Substitutions in a minibinder against a Pseudomonas Hpt domain

The target was an Hpt domain-containing protein from Pseudomonas aeruginosa, and the sequence used may represent just one of its domains.

Target sequence: LNQKRLQRMGAEKIHEWLILFKQHALPLLDEIDIARASQDNEKIKRAAHQLKSSCSSLGMRSASQQCAQLEQQPLSAPLPHEEITRSVAALEAWLIRKT

The site lay on the target's helices and mixed aromatic, aliphatic, polar and charged side chains. The binder was a helical miniprotein of 94 residues, initially without a reliable pose on the target.

Starting binder: SPRLSARVIRRALRRLRRVASAGSGRRSRRRPARRARDLISDLSDFVRELRRAARRARRRGNRRRARRLARLARAASDLISALFQFVLRIESSQ

Here is the predicted structure of the unmutated complex.
């Protein structure tokens, strides 16, 4: 079995998961913006928890850690938007190099 | 329009979970995963529109309507998250 074919098959599946991840993550990030503006502690914690799990599932460890910090300190921790965007861009760049 | 209720969305999710659990063959999981991906796409648009409507209601001072729409958007977002985790688990297994 060709190892390059296996790597290419894995990259295609990861690409599809990344598309779905964006569709999942965008509503949660919007919810965090809204909840932070209204200082709604519980809504921030809930959305951050869901994002933490999803980021971890895709190996986005730094983004997952930021979501964990936000879950613990919902009104003061940095928002994860930029780190998630950066992680997605890094994964997309990695996928392009594998083609 | 937002005729979908949180109850209907949760019922659809429970139904998808039962179908996925009942499948024992390797190929029985492909159709539910495809349906979940399609639903995620539709729900994402729906959540965006609900949040826009909630913001409009808030600007007009209709706080009751804004809260109702926000609750529905959250229920739809929860369903998206559950469907995403379902797809990820199905497609990551052999």
């Amino acid at each position: 079995l060709n190892q390059k074919r296996l790597q290419r098959m894995g990259a295609e599946k990861i690409h599809e998961w990344l598309i779905l991840f964006k569709q999942h993550a965008l509503p949660l990030l919007d919810e965090i913006d809204i909840a932070r503006a209204s200082q709604d502690n519980e809504k921030i914690k809930r959305a951050a928890h869901q994002l933490k799990s999803s980021c971890s599932s895709l190996g986005m460890r730094s983004a997952s850690q930021q979501c964990a910090q936000l879950e613990q300190q919902p009104l003061s921790a940095p928002l994860p938007h930029e780190e998630i965007t950066r992680s997605v861009a890094a994964l997309e760049a990695w996928l392009i190099r594998k083609t | 329009s937002p005729r979908l209720s949180a109850r209907v969305i949760r019922r659809a999710l429970r139904r998808l979970r039962r179908v996925a659990s009942a499948g024992s063959g390797r190929r029985s999981r492909r159709r539910p995963a495809r349906r979940a991906r399609d639903l995620i796409s539709d729900l994402s648009d729906f959540v965006r529109e609900l949040r826009r409507a909630a913001r409009r209601a808030r600007r007009r001072g209709n706080r009751r309507r804004a809260r109702r729409l926000a609750r529905l958007a959250r229920a739809a977002s929860d369903l998206i998250s559950a469907l995403f985790q379902f797809v990820l688990r199905i497609e990551s297994s052999q």

All structures here, and every gain, loss or lack of change, were computed rather than measured. Each trial modified the current lead, the best design up to that point, and was compared with it. Substituted residues belong to the binder, and their contact partners to the target.

The first trial combined Arg37Phe in helix 2 with Phe84Tyr/Ser92Ile in helix 3. The original residues had no dependable contacts to examine. The substitutions were predicted to make the design bind worse. It still lacked a reliable pose, so contacts could not explain the decline.

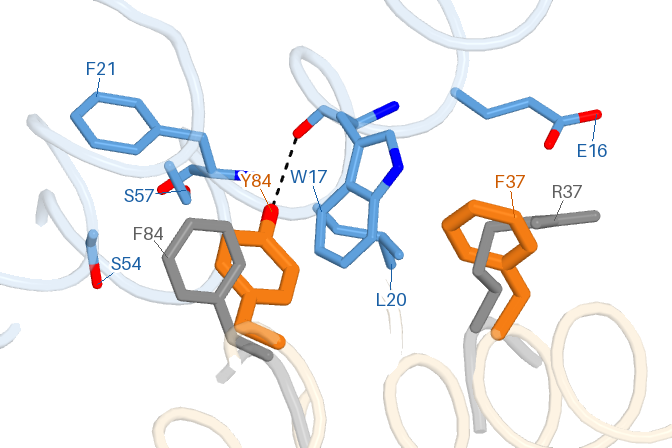
Phe84Tyr and Arg37Phe are overlaid near target Glu16, Trp17, Leu20 and Phe21, with old side chains gray, new ones orange and target residues blue. These views use one predicted model apiece and draw its polar contacts as dashes; the text counts only contacts that most of the models share.

Arg37Lys/Ser44Ala changed two helix 2 residues of the same unplaced starting design. Predicted binding moved upward, and this became the current lead. Lys37 formed a salt bridge with Glu16 and lay against Leu20, while Ala44 touched Gln23. Arginine is also positive, so charge alone could not account for the gain; lysine's slimmer shape or alanine's preference for helices may have helped.

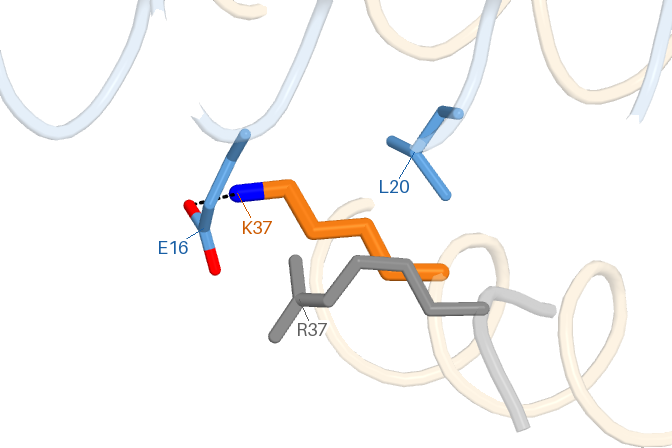
Arg37Lys is shown with target Glu16 and Leu20.

Lys37Ile/Ile40Trp/Arg74Trp replaced that lysine, an isoleucine resting on Leu20 and Gln23, and a helix 3 arginine that touched Glu31 near the positive Lys43 and Arg46. The variant's modelled grip was far looser, with no trustworthy pose. Losing the salt bridge or crowding the interface with tryptophans could each have been responsible.

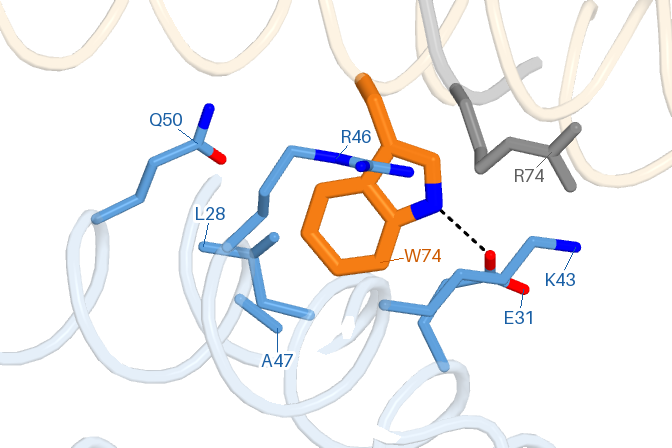
Arg74Trp is shown with target Glu31, Lys43 and Arg46.

Arg74Asp/Leu88Val/Ser92Met altered the same arginine and two later helix 3 residues: Leu88 lay against Trp17, and Ser92 only grazed it. The model returned improved binding, and all three were carried forward. Asp74 paired with Lys43, Val88 touched Trp17 and Ser57, and Met92 reached across Arg5, Met9 and Trp17. The binder's Phe84 also gained contact with Trp17, and its Ser41 and Ser77 gained hydrogen bonds, though a few helix 2 contacts lapsed. Relieved charge repulsion and fuller burial of Trp17 were both plausible causes.

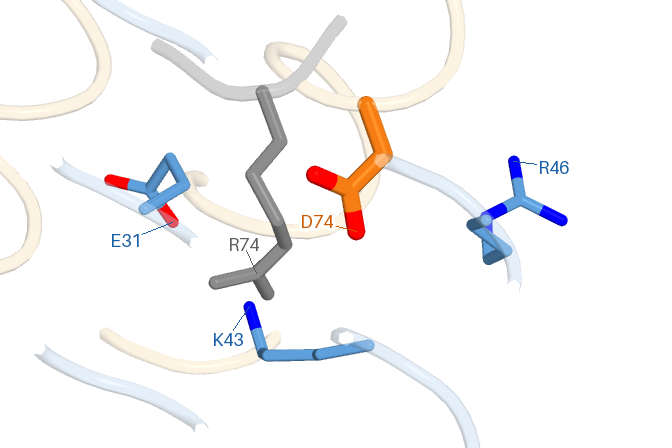
Arg74Asp is shown with target Glu31, Lys43 and Arg46.

Ser41Thr/Arg51Gln involved two helix 2 residues, a serine hydrogen-bonded to Gln23 and an arginine salt-bridged to Glu31 near Lys43. The pair was predicted to make the design bind much worse. Thr41 kept its hydrogen bond, but Gln51 traded the salt bridge for a hydrogen bond to the backbone of Pro27. The binder's Asp74 now sat near the like-charged Glu31, and other contacts shifted. The missing positive charge was the likelier culprit.

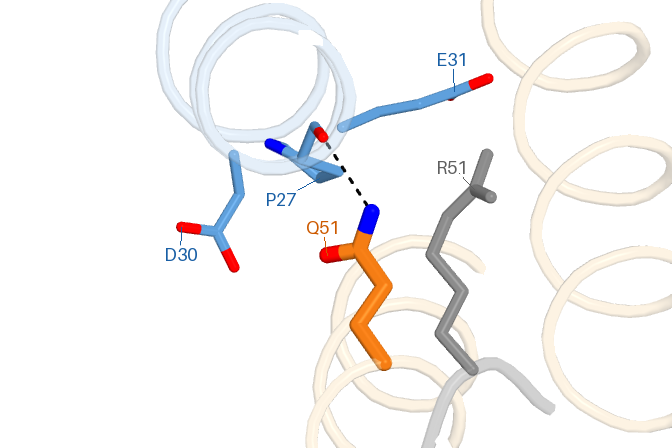
Arg51Gln is shown with target Pro27, Asp30 and Glu31.

Lys37Ser/Ala70Gly exchanged the lysine on Glu16 and Leu20, along with a helix 3 alanine that had no consistent partner. Predicted binding fell steeply, and the pose became uncertain. Serine is short and uncharged, so it probably could not replace lysine's contacts, while glycine may have loosened the helix.

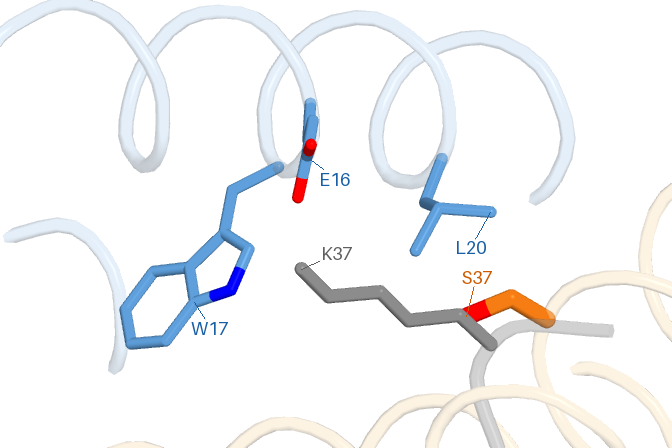
Lys37Ser is shown with target Glu16, Trp17 and Leu20.

In Arg48Lys/Glu91Met/Met92Phe, the helix 2 arginine had no regular contact. Glu91, in helix 3, touched Lys13 and hydrogen-bonded to Trp17 despite the nearby negative Glu16, and Met92 covered Arg5, Met9 and Trp17. The computed grip was much weaker, and the binder could not be placed reliably. Methionine at 91 is a poor hydrogen-bond acceptor, and a rigid ring at 92 may have fitted less well than a flexible chain.

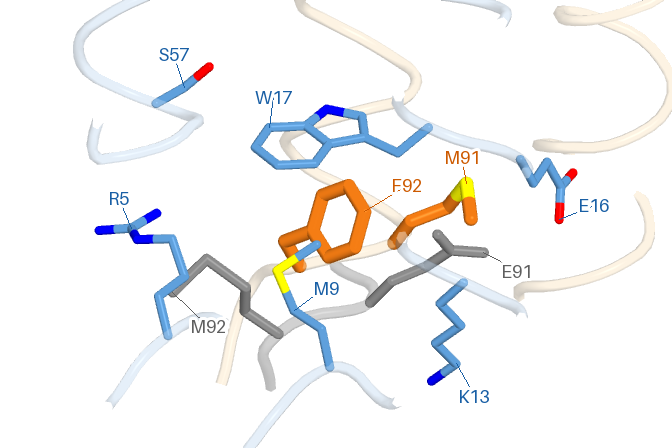
Met92Phe and Glu91Met are shown with target Arg5, Met9, Lys13 and Trp17.

Arg34Ile/Lys37Pro replaced two helix 2 residues that both formed salt bridges with Glu16. The model indicated severely impaired binding, without a dependable pose. Both positive partners of Glu16 were gone, and proline, which lacks a backbone amide hydrogen, may also have distorted the helix.

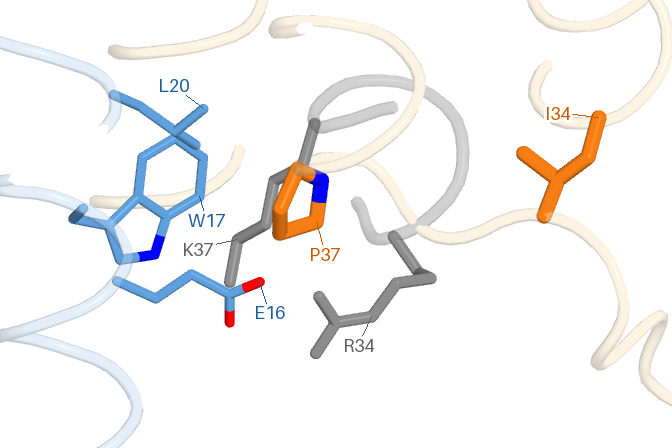
Lys37Pro and Arg34Ile are shown with target Glu16, Trp17 and Leu20.

Phe84Lys/Gln85Asn changed neighbors in helix 3. Phe84 nestled among Trp17, Leu20, Phe21, His24, Ser54, Ser57 and Leu58, while Gln85 hydrogen-bonded to Ser53. The design was expected to bind far worse, and no convincing pose emerged. Putting a charge into a largely nonpolar pocket was the most likely cause, although the shorter side chain at 85 may have contributed.

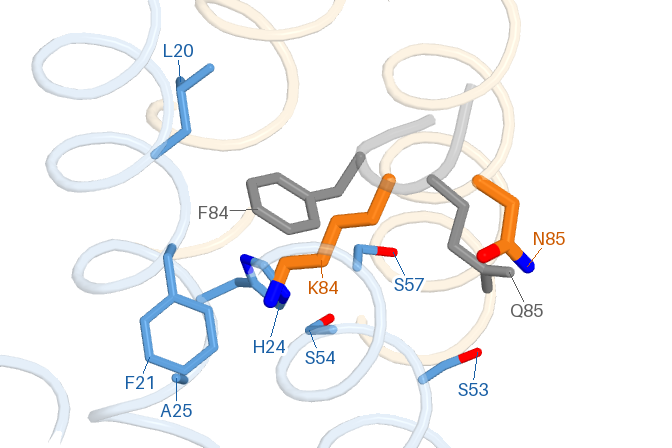
Phe84Lys and Gln85Asn are shown with target Leu20, Phe21, His24 and Ser53.

Arg34His/Glu91Phe addressed the arginine paired with Glu16 and the glutamate against Lys13 and Trp17. Predicted binding dropped sharply, and the binder's placement became unreliable. Histidine is mostly neutral and phenylalanine lacks a polar tip, so polar anchors were probably lost on both helices.

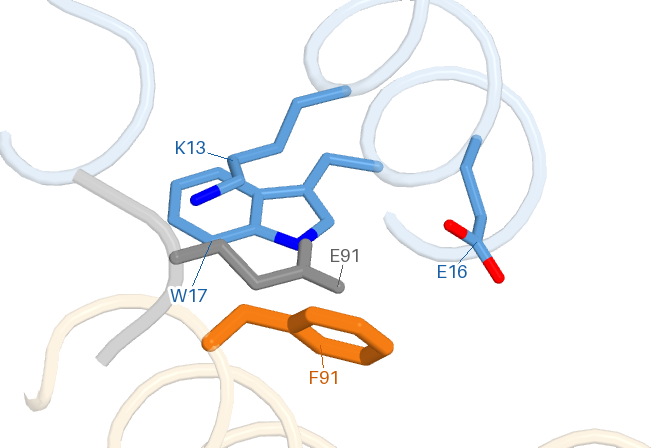
Glu91Phe is shown with target Lys13, Glu16 and Trp17.

Ser41Thr/Asp78Glu involved the serine bonded to Gln23 and a helix 3 aspartate that formed a salt bridge with Arg46 and a hydrogen bond with Gln50. The modelled grip was far tighter, and the variant became the current lead. Thr41 retained its hydrogen bond, while Glu78 simply rested against Gln50. With polar contacts actually lost, the interface did not explain so large a gain. Threonine's presence here did strengthen the suspicion that Arg51Gln had caused the earlier decline.

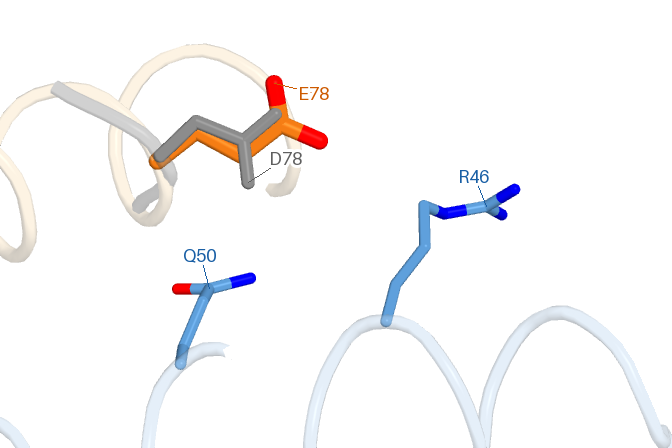
Asp78Glu is shown with target Arg46 and Gln50.

Lys37Ala/Val88Ile exchanged the lysine on Glu16 and Leu20 and the valine on Trp17 and Ser57. The model returned greatly impaired binding. Ala37 had no salt bridge and scarcely reached Leu20, whereas Ile88 kept the valine's partners. The binder's Glu91 also lost its hydrogen bond to Trp17. The lysine's removal seemed the main cause, though the extra bulk at 88 could have disturbed that bond.

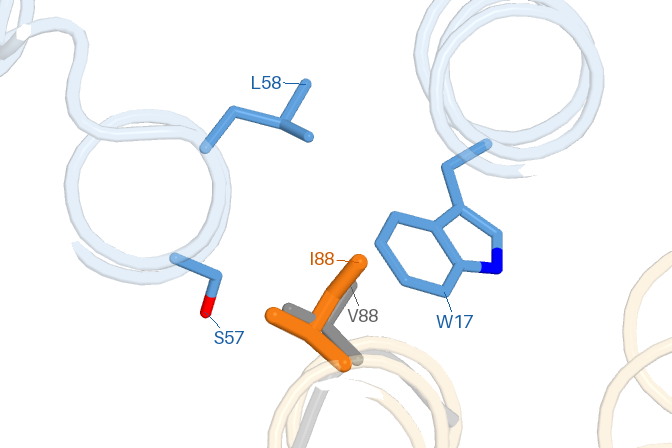
Val88Ile is shown with target Trp17, Ser57 and Leu58.

Asp74Lys/Glu91Asp changed two acids in helix 3. In the current lead, Asp74 lay near the negative Glu31, and Glu91 made a salt bridge with Lys13 and a hydrogen bond with Trp17. The substitutions were predicted to make binding much worse. Asp91 kept the same partners, but Lys74 sat near the positive Arg46. That suggested a return of the repulsion seen with arginine at 74, without excluding a cost from shortening residue 91.

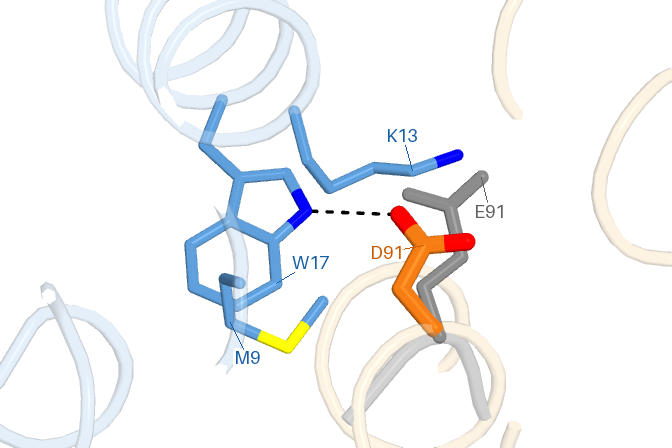
Glu91Asp is shown with target Met9, Lys13 and Trp17.

Pro32Ala/Asp42Ala/Ser81Ala combined two helix 2 positions lacking stable contacts with a helix 3 serine that touched Gln50. Predicted binding moved in neither direction, and the current lead was kept. Ala81 still touched Gln50, suggesting that the hydroxyl was dispensable, while the binder's Gln85 lost contact with Ser53.

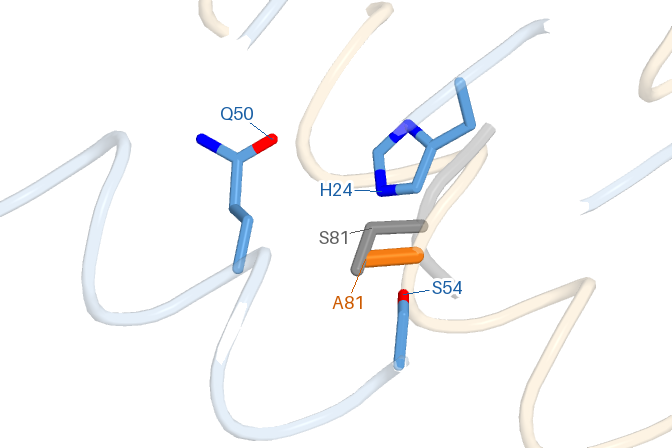
Ser81Ala is shown with target His24, Gln50 and Ser54.

Ser81Pro/Phe84Asp replaced the serine beside Gln50 and the phenylalanine in the pocket around Trp17, Leu20 and Phe21. The computed grip was far looser, with no reliable pose. Burying a short acid in that pocket would be costly, and a proline within helix 3 probably added strain.

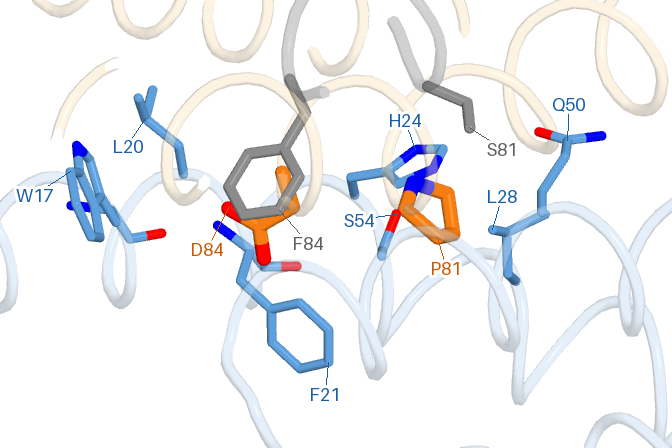
Phe84Asp and Ser81Pro are shown with target Trp17, Leu20, Phe21 and Gln50.

Ile80Ala/Ser81Ala/Gln85Lys changed helix 3 residues lying against His24, Gln50 and Ser53, respectively. The model indicated improved binding, and all three were carried forward. Both alanines kept their positions' partners, and Lys85 only brushed Ser53 and Ser57. The binder's Ile40 and Ala44 now reached His24, and its Thr41 settled against Gln23. Since Ser81Ala had been part of a neutral trial, a reasonable inference was that trimming residue 80 let helix 2 approach more closely.

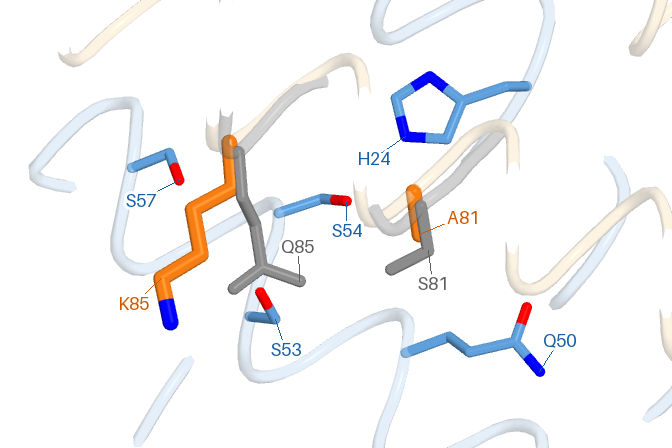
Ser81Ala and Gln85Lys are shown with target Gln50, Ser53 and Ser57.

Leu39Met/Ser93Met altered one residue each in helices 2 and 3, neither with a lasting target contact. The design was predicted to bind about as before and was not adopted. Both methionines stayed out of the interface, which probably explained the result, although the binder's Glu91 gained a backbone hydrogen bond with Lys13.

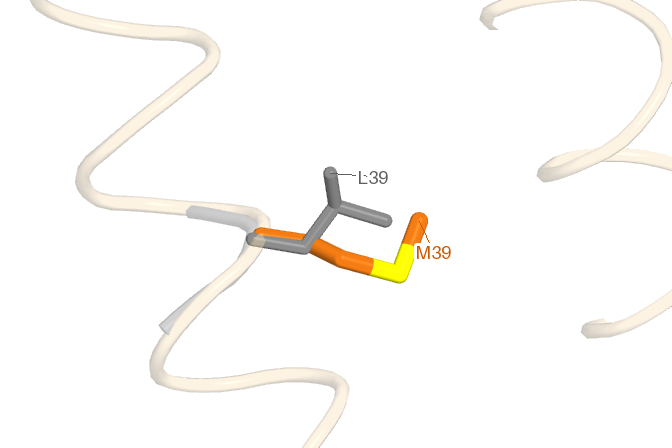
Leu39Met is shown, with no target residue close enough to draw.

Leu13Arg/Ile40Val paired a helix 1 leucine that had no regular partner with the isoleucine on Leu20 and His24. Predicted binding was essentially unchanged, and the current lead stayed. Arg13 made no consistent contact and Val40 kept both partners, so a slightly smaller branched side chain apparently sufficed.

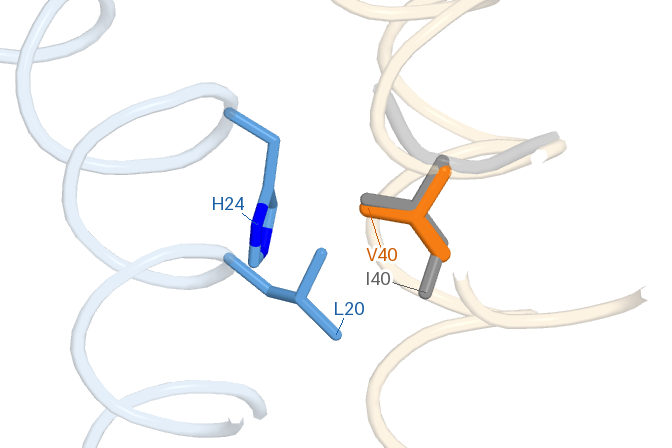
Ile40Val is shown with target Leu20 and His24.

The best design overall carried Arg37Lys/Ser41Thr/Ser44Ala/Arg74Asp/Asp78Glu/Ile80Ala/Ser81Ala/Gln85Lys/Leu88Val/Ser92Met. It was predicted to bind far better than the start, through a confidently modelled interface on helices 2 and 3.

Final binder: SPRLSARVIRRALRRLRRVASAGSGRRSRRRPARRAKDLITDLADFVRELRRAARRARRRGNRRRARRLARLADAASELAAALFKFVVRIEMSQ

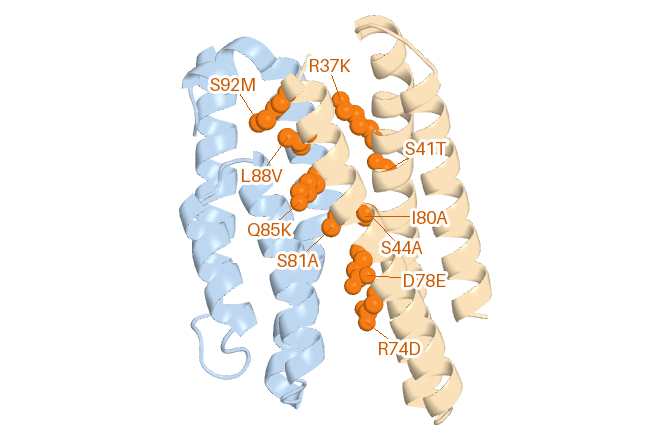
The final complex is shown with the target pale blue, the binder pale orange and side chains that differ from the start as orange spheres.

The predictions favored a nonpolar center, with the binder's Phe84 in the pocket lined by the target's Trp17, Leu20, Phe21 and Leu58, and the binder's Val88 and Met92 further covering Trp17. Around the target's Gln23, His24 and Gln50, they favored compact binder residues: isoleucine or valine at 40, threonine at 41, and alanine at 44, 80 and 81. The binder's Ser77 and Glu78 also met Gln50.

At the rim, they favored complementary charges: the binder's Arg34 and Lys37 for the target's Glu16, Arg51 for Glu31, Asp74 for Arg46 in the final model, and Glu91 beside Lys13 and Trp17. Because substitutions always came in groups, these individual roles remained inferences. The predictions argued against a charge at binder position 84, a positive residue at 74, prolines within the contacting stretches of helix, and uncharged replacements at 34, 37, 51 or 91.